# Refining a Nanobody Against a DUF2147 Domain Protein, One Candidate at a Time

## The target and its site

The target is a DUF2147 domain-containing protein from Sphingomonas; the sequence shown may be one domain of it. DUF means "domain of unknown function".

Target sequence: MDWKKPLFAAAALLAVAPSMAAASPLEGRWINPKHSVTVRIGACGPTMCGRVVDASPRAREKAAAGGTPNLIGTPLLTNLAAANGGWKGSVFVPDHNIRASANLKLLAPNQLKVQGCVLAGLLCRSQVWTRID

The binder is a nanobody, a single antibody domain that usually grips its target with three loops, CDR1, CDR2 and CDR3, held on a framework. Residues are numbered sequentially along each chain.

Starting binder sequence: QVQLQESGGGLVEAGGSLRLSCLGSGLTSSFKVVGWFRQAPGKEREFVASIRSSDGSTNYADSVKGRFTISRDNAKNTVYLQMSSLKPEDTAVYYCAGARDPYDFVWGQGTQVTVSS

The two are predicted to dock like this:
Amino acid sequence: MDWKKPLFAAAALLAVAPSMAAASPLEGRWINPKHSVTVRIGACGPTMCGRVVDASPRAREKAAAGGTPNLIGTPLLTNLAAANGGWKGSVFVPDHNIRASANLKLLAPNQLKVQGCVLAGLLCRSQVWTRID
Amino acid sequence: QVQLQESGGGLVEAGGSLRLSCLGSGLTSSFKVVGWFRQAPGKEREFVASIRSSDGSTNYADSVKGRFTISRDNAKNTVYLQMSSLKPEDTAVYYCAGARDPYDFVWGQGTQVTVSS
Repeated sequence: MDWKKPLFAAAALLAVAPSMAAASPLEGRWINPKHSVTVRIGACGPTMCGRVVDASPRAREKAAAGGTPNLIGTPLLTNLAAANGGWKGSVFVPDHNIRASANLKLLAPNQLKVQGCVLAGLLCRSQVWTRID
Repeated sequence: QVQLQESGGGLVEAGGSLRLSCLGSGLTSSFKVVGWFRQAPGKEREFVASIRSSDGSTNYADSVKGRFTISRDNAKNTVYLQMSSLKPEDTAVYYCAGARDPYDFVWGQGTQVTVSS
């Protein structure tokens, strides 16, 4: 009398949902005070970046005159890393073809303070960008 | 509108000196900061030196500290860049700029500096 006895069928299908890293509150689409440039901020490898996704004809013209003929897709904010309750990185100013240091802070879920500093920190200005998504 | 004019560029041997000038009507009074930038082929425009209009305080890029000196003559509406101990890596087009904020720059046309080895 021969007997083979299988078997476990322990089908523990663990549906491993992909681990969703919490989205940064910085992620999204942001428009400048003049409503001339829209930037999408998201992950760019180990840091975050912001690329132009929309811009007015005037903003495109000024960027091209400064040496950036293709403003759409241009990374304006780069190397954004968490620092001191906000983010630090770089901002590119296409109209003048210069790079400034950037400090970002959320004032509210839909209000982003963007400070750019040029001339080795000698001249700084802040703008409040608005979330549109 | 203020127009800026650079002069004093040229060819110089490594270790040499040049003095750049930037002239503009109202240059020393119309801007919060006046400065020099440079751009080498295939590179982004980079900061070199600046002078604050209100108090004359100066600032320099690390790459030029101790070799370059920015100064001004308010009576002549002129800002200078004295360049010493020049290196081949200082080769660039040098631009004078006046700034009121990070988004409001007025530029000169640029002057070529070429440092031969």

The structures and binding outcomes described here all come from computation; none has been measured in a laboratory.

The site on the target combines strands and a loop. Its nonpolar patches include Val93, Ile98, Val118, Leu119, Leu122 and Leu123. Among them sit two positive charges, Arg99 and Arg125, and the polar residues His96, Asn97 and Gln127.

In the starting model, the binder's framework does much of the holding. Phe37 and Phe47 lie against target Leu119, Glu44 forms a salt bridge with target Arg99, and the Arg45 side chain hydrogen-bonds to the backbone of target His96. Trp107 also hydrogen-bonds to His96. From CDR3, Asp101 pairs with target Arg125, while Pro102, Tyr103 and Phe105 cover the neighboring surface.

Each candidate below changes the current template, the best design so far. A candidate predicted to bind better becomes the new template; otherwise the template stays.

## 1. Arg52→Leu/Asn59→Leu/Asp104→Asn

Two substitutions fall in CDR2 and one in CDR3. In the template, Arg52 grazes target Leu122, Asn59 lightly meets Leu119, Ala120 and Leu122, and Asp104 just reaches His96.

Engineered into the template, the Arg52→Leu/Asn59→Leu/Asp104→Asn mutation is predicted to loosen binding to the target. The template stays.

The model does not settle on a trustworthy placement, so the new contacts are unknown. The set removes two charges and a polar side chain, which may matter, but nothing here separates the three changes.

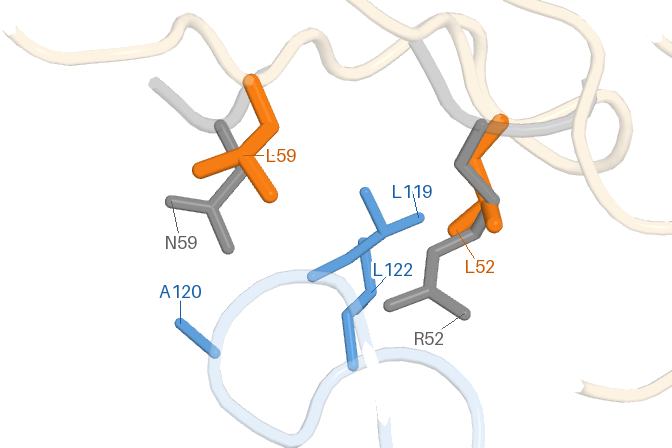
Close-up of Asn59→Leu and Arg52→Leu near target Leu119, Ala120 and Leu122, with old side chains gray, new ones orange and target residues blue. These views use one predicted model apiece and draw its polar contacts as dashes; only those that persist from model to model count as bonds in the text.

## 2. Tyr103→Arg

Tyr103 sits in CDR3, where its aromatic ring lies against target Val93, Arg125 and Gln127. The substitution replaces it with a long, positively charged side chain.

Carrying Tyr103→Arg, the complex with the target is modelled as less stable than the template, which is kept.

No reliable pose emerges. A likely reason is charge: arginine places a second positive group near target Arg125, and like charges repel.

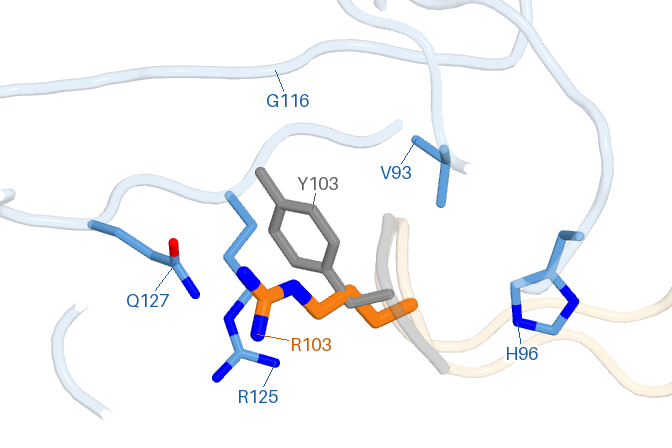
Close-up of Tyr103→Arg with target Val93, His96, Gly116, Arg125 and Gln127.

## 3. Arg100→Leu

Arg100, also in CDR3, makes only marginal contact with target Leu123. The candidate exchanges its long, charged side chain for a shorter, nonpolar one.

The complex between the target and the Arg100→Leu variant is predicted to bind less tightly than the template. The template is unchanged.

The new arrangement cannot be modelled with confidence. A nonpolar residue might seem suited to a leucine neighbor, so the contacts do not explain this result.

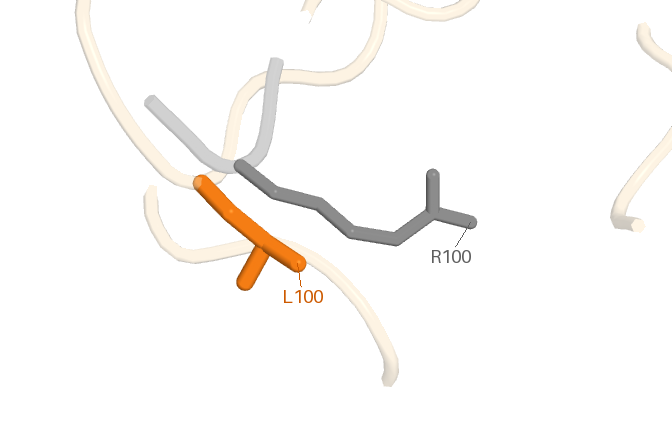
Close-up of Arg100→Leu, with no target residue close enough to be drawn.

## 4. Asp101→Glu

Asp101 in CDR3 packs against target Arg125 and forms a salt bridge with it. Glutamate keeps the negative charge but is longer.

Engineered into the template, the Asp101→Glu mutation is predicted to loosen binding to the target, so the template carries on with Asp101.

The model gives no dependable pose. Because the charge is the same, the extra length is the likelier problem: the pairing may have little room for a bigger side chain.

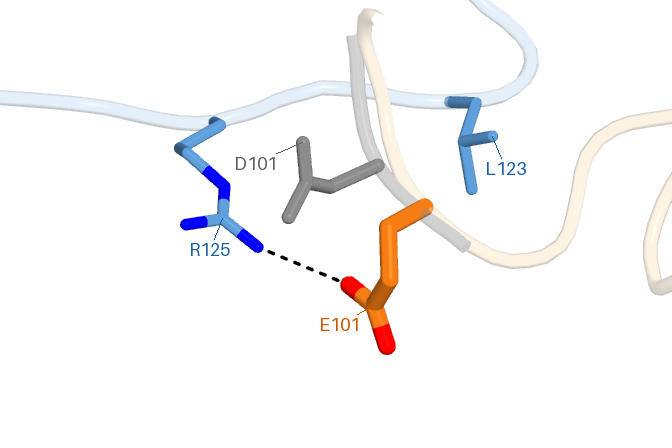
Close-up of Asp101→Glu with target Leu123 and Arg125.

## 5. Pro102→Phe

Pro102, next along CDR3, rests on target Val118, Leu123, Cys124 and Arg125. The substitution introduces a much larger aromatic side chain.

Carrying Pro102→Phe, the complex with the target is modelled as more stable than the template. Phe102 enters the template.

The new ring packs on target Val93, Ala100, Gly116, Cys117, Val118 and Arg125, giving up Leu123 and Cys124. Nearby, the Tyr103 backbone gains a hydrogen bond to His96 and Phe105 gains packing on Leu119, while Asp101 loses its packing on Arg125. The larger aromatic surface probably helps by covering more of this partly nonpolar patch.

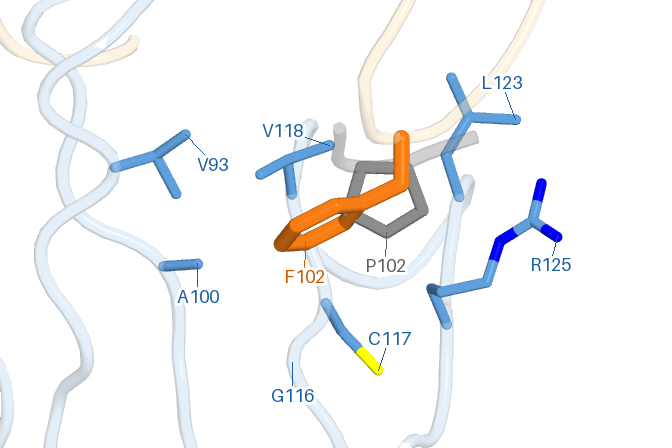
Close-up of Pro102→Phe with target Val93, Ala100, Gly116, Cys117, Val118, Leu123 and Arg125.

## 6. Ser57→Arg

Ser57 lies in CDR2 and has no steady contact with the target. The candidate gives this position a long, positively charged side chain.

The complex between the target and the Ser57→Arg variant is predicted to bind more tightly than the template. Arg57 is carried forward.

Arg57 now packs on target Leu122, and nearby Ser50 gains packing on Leu119. The simplest inference is size: arginine is long enough to reach a surface that serine cannot.

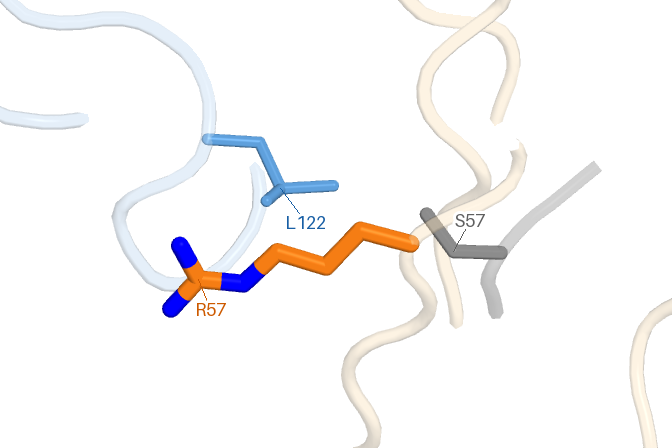
Close-up of Ser57→Arg with target Leu122.

## 7. Val33→Gly/Val34→Ile/Phe102→Pro

Two substitutions are in CDR1, and the third restores proline at position 102. Val33 packs on target Leu119 and Leu122, Val34 has no steady contact, and Phe102 covers the broad patch described above.

Engineered into the template, the Val33→Gly/Val34→Ile/Phe102→Pro mutation is predicted to tighten binding to the target. All three changes join the template.

Gly33 and Ile34 each graze Leu119. Pro102 packs on Gly116, Val118, Leu123, Cys124 and Arg125, Asp101 regains its packing on Arg125, and Phe105 loses Leu119. The recovered CDR3 contacts may contribute, but the gain belongs to the set, not to any one member.

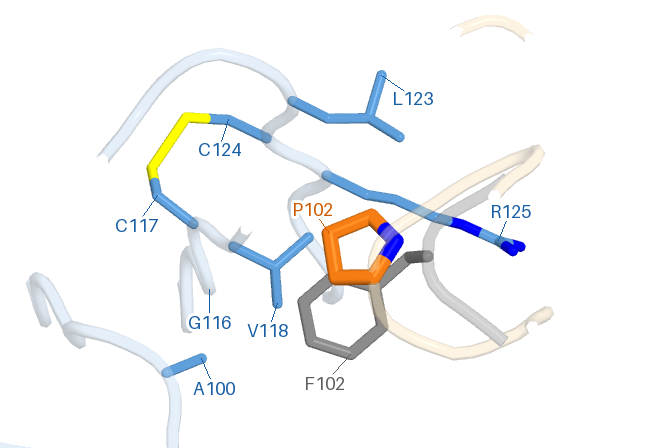
Close-up of Phe102→Pro with target Ala100, Gly116, Cys117, Val118, Leu123, Cys124 and Arg125.

## 8. Gly33→Gln/Asn59→Lys/Tyr103→Asn

This candidate spans all three CDRs. Gly33 grazes target Leu119. The Asn59 side chain hydrogen-bonds to the backbone of Ala120 and packs on Ala120 and Leu122. Tyr103 packs on Val93 and Arg125.

Carrying Gly33→Gln/Asn59→Lys/Tyr103→Asn, the complex with the target is modelled as far less stable than the template, which remains in place.

Gln33 packs on Leu119, Leu122 and Leu123, but Lys59 keeps only packing, and Asn103 keeps only Val93. Elsewhere, Arg45 and Ser50 lose hydrogen bonds to the target's backbone, and Arg52 loses Leu122. The lost polar contacts plausibly outweigh the added packing, though the three substitutions cannot be judged separately.

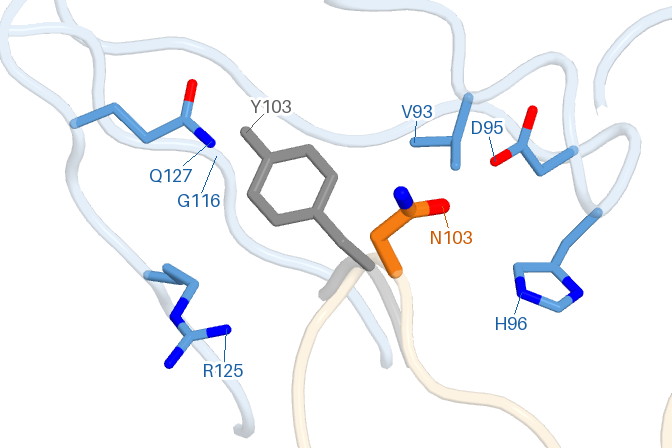
Close-up of Tyr103→Asn with target Val93, Asp95, His96, Gly116, Arg125 and Gln127.

## 9. Lys32→Arg/Ser50→Met/Asp101→Ser

Lys32 in CDR1 packs on target Leu123. Ser50 in CDR2 packs on Leu119, and its side chain hydrogen-bonds to that residue's backbone. Asp101 holds its salt bridge with Arg125.

The complex between the target and the Lys32→Arg/Ser50→Met/Asp101→Ser variant is predicted to bind far less tightly than the template. None of the changes is kept.

The modelled placement is too uncertain to read contacts from. Serine at 101 lacks the charge that pairs with Arg125, and methionine at 50 lacks serine's hydroxyl group; either loss, or both, could contribute.

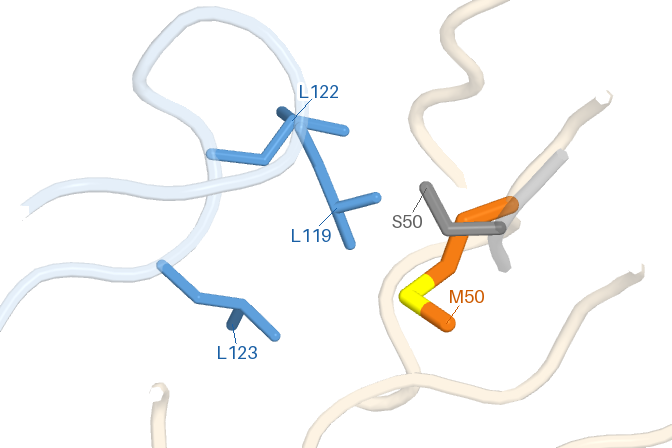
Close-up of Ser50→Met with target Leu119, Leu122 and Leu123.

## 10. Gly33→Ile/Ile34→Met/Asn59→Ile

Gly33 and Ile34, neighbors in CDR1, each lightly touch target Leu119. In CDR2, Asn59 hydrogen-bonds to the backbone of Ala120 and packs on Ala120 and Leu122.

Engineered into the template, the Gly33→Ile/Ile34→Met/Asn59→Ile mutation is predicted to loosen binding to the target by a large margin. The template stands.

No new contacts can be assigned with confidence. Isoleucine at 59 cannot make asparagine's side-chain hydrogen bond, a plausible part of the loss, but the bulk added at 33 is an equally open possibility.

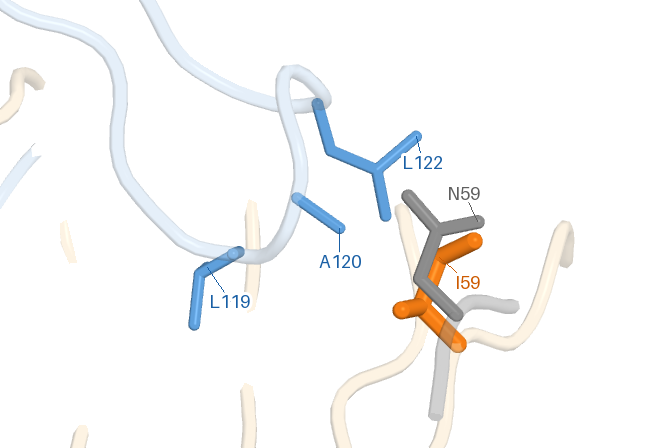
Close-up of Asn59→Ile with target Leu119, Ala120 and Leu122.

## 11. Arg100→Pro

Arg100 in CDR3 still only brushes target Leu123. Here the long, charged residue gives way to compact, nonpolar proline.

Carrying Arg100→Pro, the complex with the target is modelled as far less stable than the template, so Arg100 stays.

Pro100 has no steady contact. Phe105 gains packing on Leu119, but Arg45 loses its hydrogen bond to the His96 backbone, Asp101 its packing on Arg125, and Pro102 its packing on Gly116. Since Arg100 itself touches so little, the harm is probably indirect, through these neighbors.

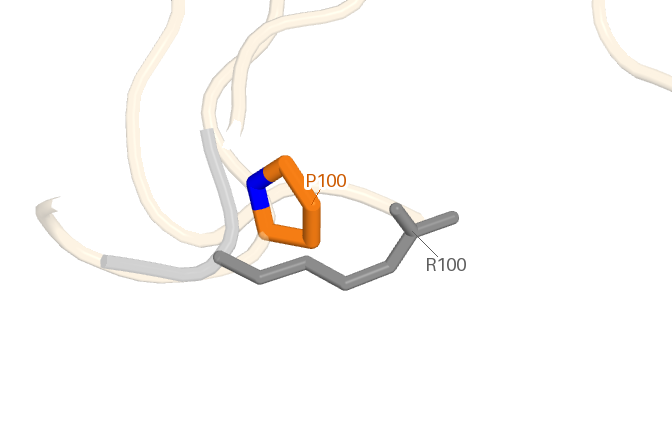
Close-up of Arg100→Pro, with no target residue close enough to be drawn.

## 12. Tyr103→Glu

Tyr103 in CDR3 packs on target Val93 and Arg125. Glutamate replaces the aromatic ring with a negative charge.

The complex between the target and the Tyr103→Glu variant is predicted to bind more tightly than the template. Glu103 is carried forward.

The packing on Val93 and Arg125 goes, as does that of Pro102 on Gly116, while the Glu103 backbone hydrogen-bonds to His96. No salt bridge appears in this model, yet a negative charge near positive Arg125 is probably favorable.

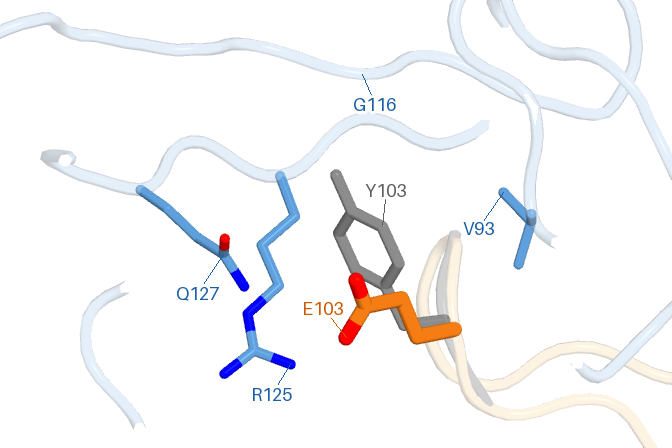
Close-up of Tyr103→Glu with target Val93, Gly116, Arg125 and Gln127.

## 13. Gly35→Val

Gly35 is in CDR1 and makes slight contact with target Leu119. Valine adds a branched, nonpolar side chain where there was none.

Engineered into the template, the Gly35→Val mutation is predicted to loosen binding to the target substantially. Gly35 remains.

The model offers no pose worth interpreting. Size is the likely obstacle: the position may have no space for a side chain, even a nonpolar one beside a leucine.

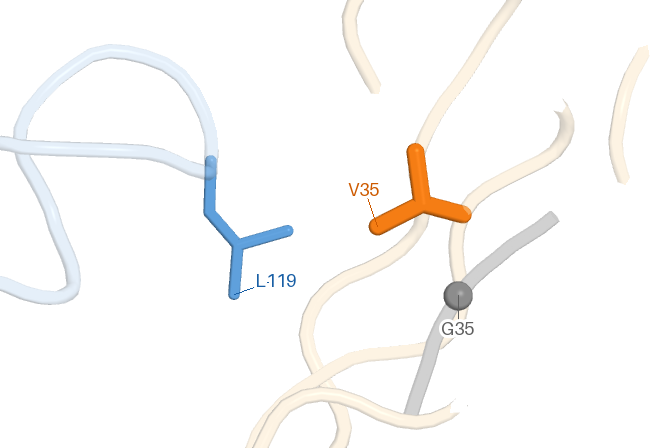
Close-up of Gly35→Val with target Leu119.

## 14. Lys32→Val

Lys32 in CDR1 packs on target Leu123. The substitution removes its positive charge and shortens the side chain.

Carrying Lys32→Val, the complex with the target is modelled as about as stable as the template. With no clear gain, the template keeps Lys32.

Val32 also packs on Leu123. The contact is largely nonpolar, so it seems that either side chain can supply it and the charge adds little.

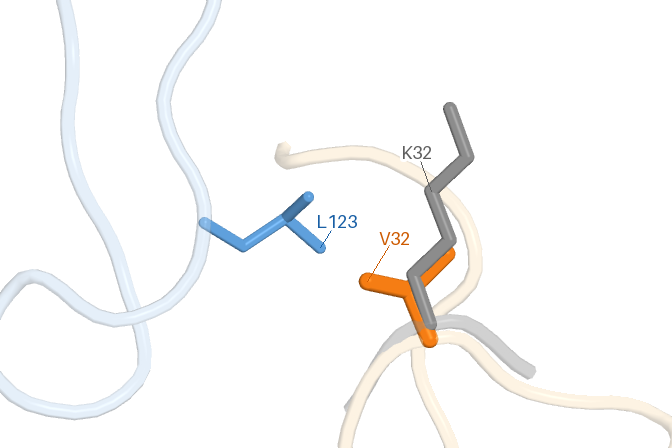
Close-up of Lys32→Val with target Leu123.

## 15. Ser50→Lys

Ser50 in CDR2 packs on target Leu119 and hydrogen-bonds through its side chain to that residue's backbone. Lysine is much longer and positively charged.

The complex between the target and the Ser50→Lys variant is predicted to bind less tightly than the template, and Ser50 is retained.

Lys50 packs on Leu119 and Leu122 but loses serine's hydrogen bond. Glu103 gains a salt bridge with Arg125, while Arg57 loses Leu122, and Asn59 loses both Leu122 and its hydrogen bond to Ala120. The larger side chain probably displaces its CDR2 neighbors.

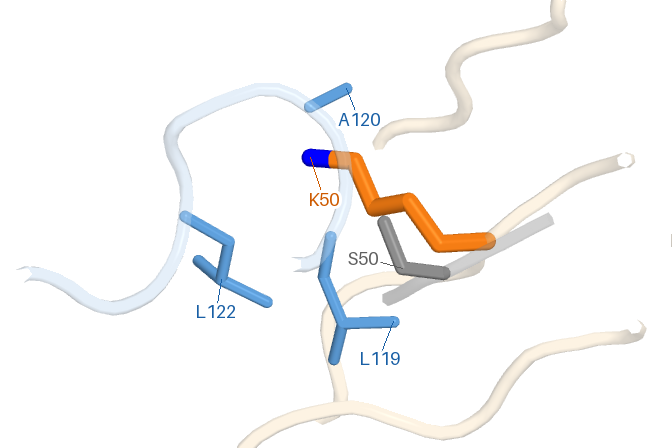
Close-up of Ser50→Lys with target Leu119, Ala120 and Leu122.

## 16. Gly33→Gln/Arg57→Met/Asp104→Ser

Gly33 in CDR1 grazes target Leu119, Arg57 in CDR2 packs on Leu122, and Asp104 in CDR3 lightly meets His96.

Engineered into the template, the Gly33→Gln/Arg57→Met/Asp104→Ser mutation is predicted to loosen binding to the target greatly. The template is unchanged.

The binding pose is unresolved. The set adds bulk at 33 and removes charges at 57 and 104, but the contacts cannot say which change matters.

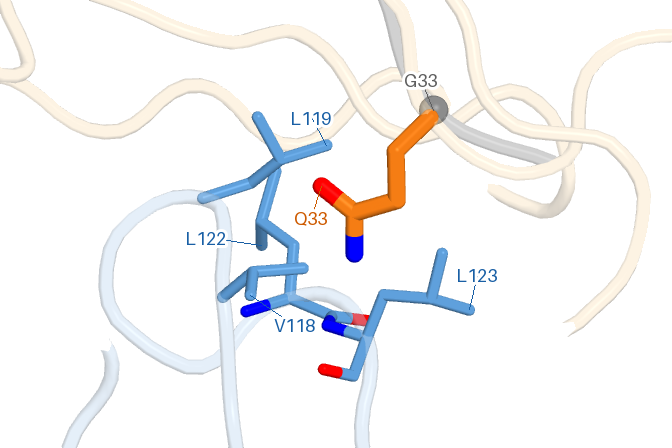
Close-up of Gly33→Gln, laid onto the earlier design's pose, with target Val118, Leu119, Leu122 and Leu123.

## The best design

The overall best is the template reached with Tyr103→Glu. It differs from the starting binder by Val33→Gly, Val34→Ile, Ser57→Arg and Tyr103→Glu, and its predicted binding is far stronger than the start's.

Final binder sequence: QVQLQESGGGLVEAGGSLRLSCLGSGLTSSFKGIGWFRQAPGKEREFVASIRSSDGRTNYADSVKGRFTISRDNAKNTVYLQMSSLKPEDTAVYYCAGARDPEDFVWGQGTQVTVSS

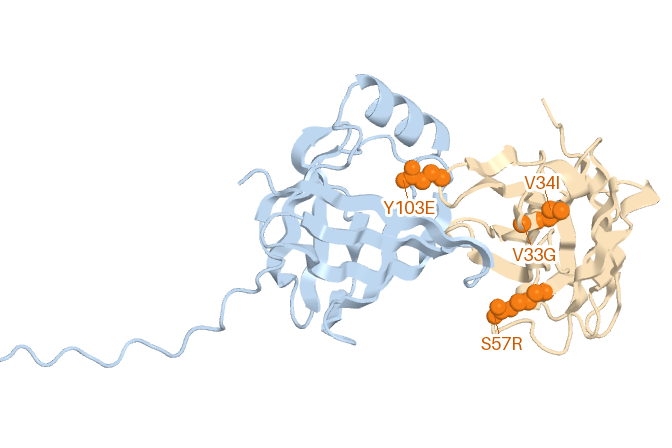
The whole final complex, with the target pale blue, the binder pale orange and the side chains that differ from the start shown as orange spheres.

## What this target wants from a binder

The predictions favor a framework that keeps its aromatic and charged anchors: Phe37 and Phe47 on target Leu119, Glu44 paired with Arg99, and Arg45 and Trp107 at His96. These were never varied, so their importance is inferred from contacts alone.

Around target Arg125, they favor negative charge of the right size. Asp101 does better than the longer glutamate, and at 103 glutamate improves on tyrosine while arginine does worse. Position 102 suits a nonpolar residue; both proline and phenylalanine appear in improved designs.

In CDR2, a small polar Ser50 is preferred to lysine, and Asn59 is worth keeping for its hydrogen bond, although its replacements were tried only within sets. A long arginine at 57 helps by reaching Leu122.

In CDR1, position 35 favors glycine, and 32 accepts lysine or valine. Glycine at 33 belongs to the best design, while glutamine and isoleucine there appear only in weaker sets, so caution about bulk is reasonable but unproven.

Finally, Arg100 deserves to stay despite its faint contact, since both leucine and proline are predicted to weaken binding. A residue that touches little can still matter, and added packing does not guarantee a better binder if it costs hydrogen bonds nearby.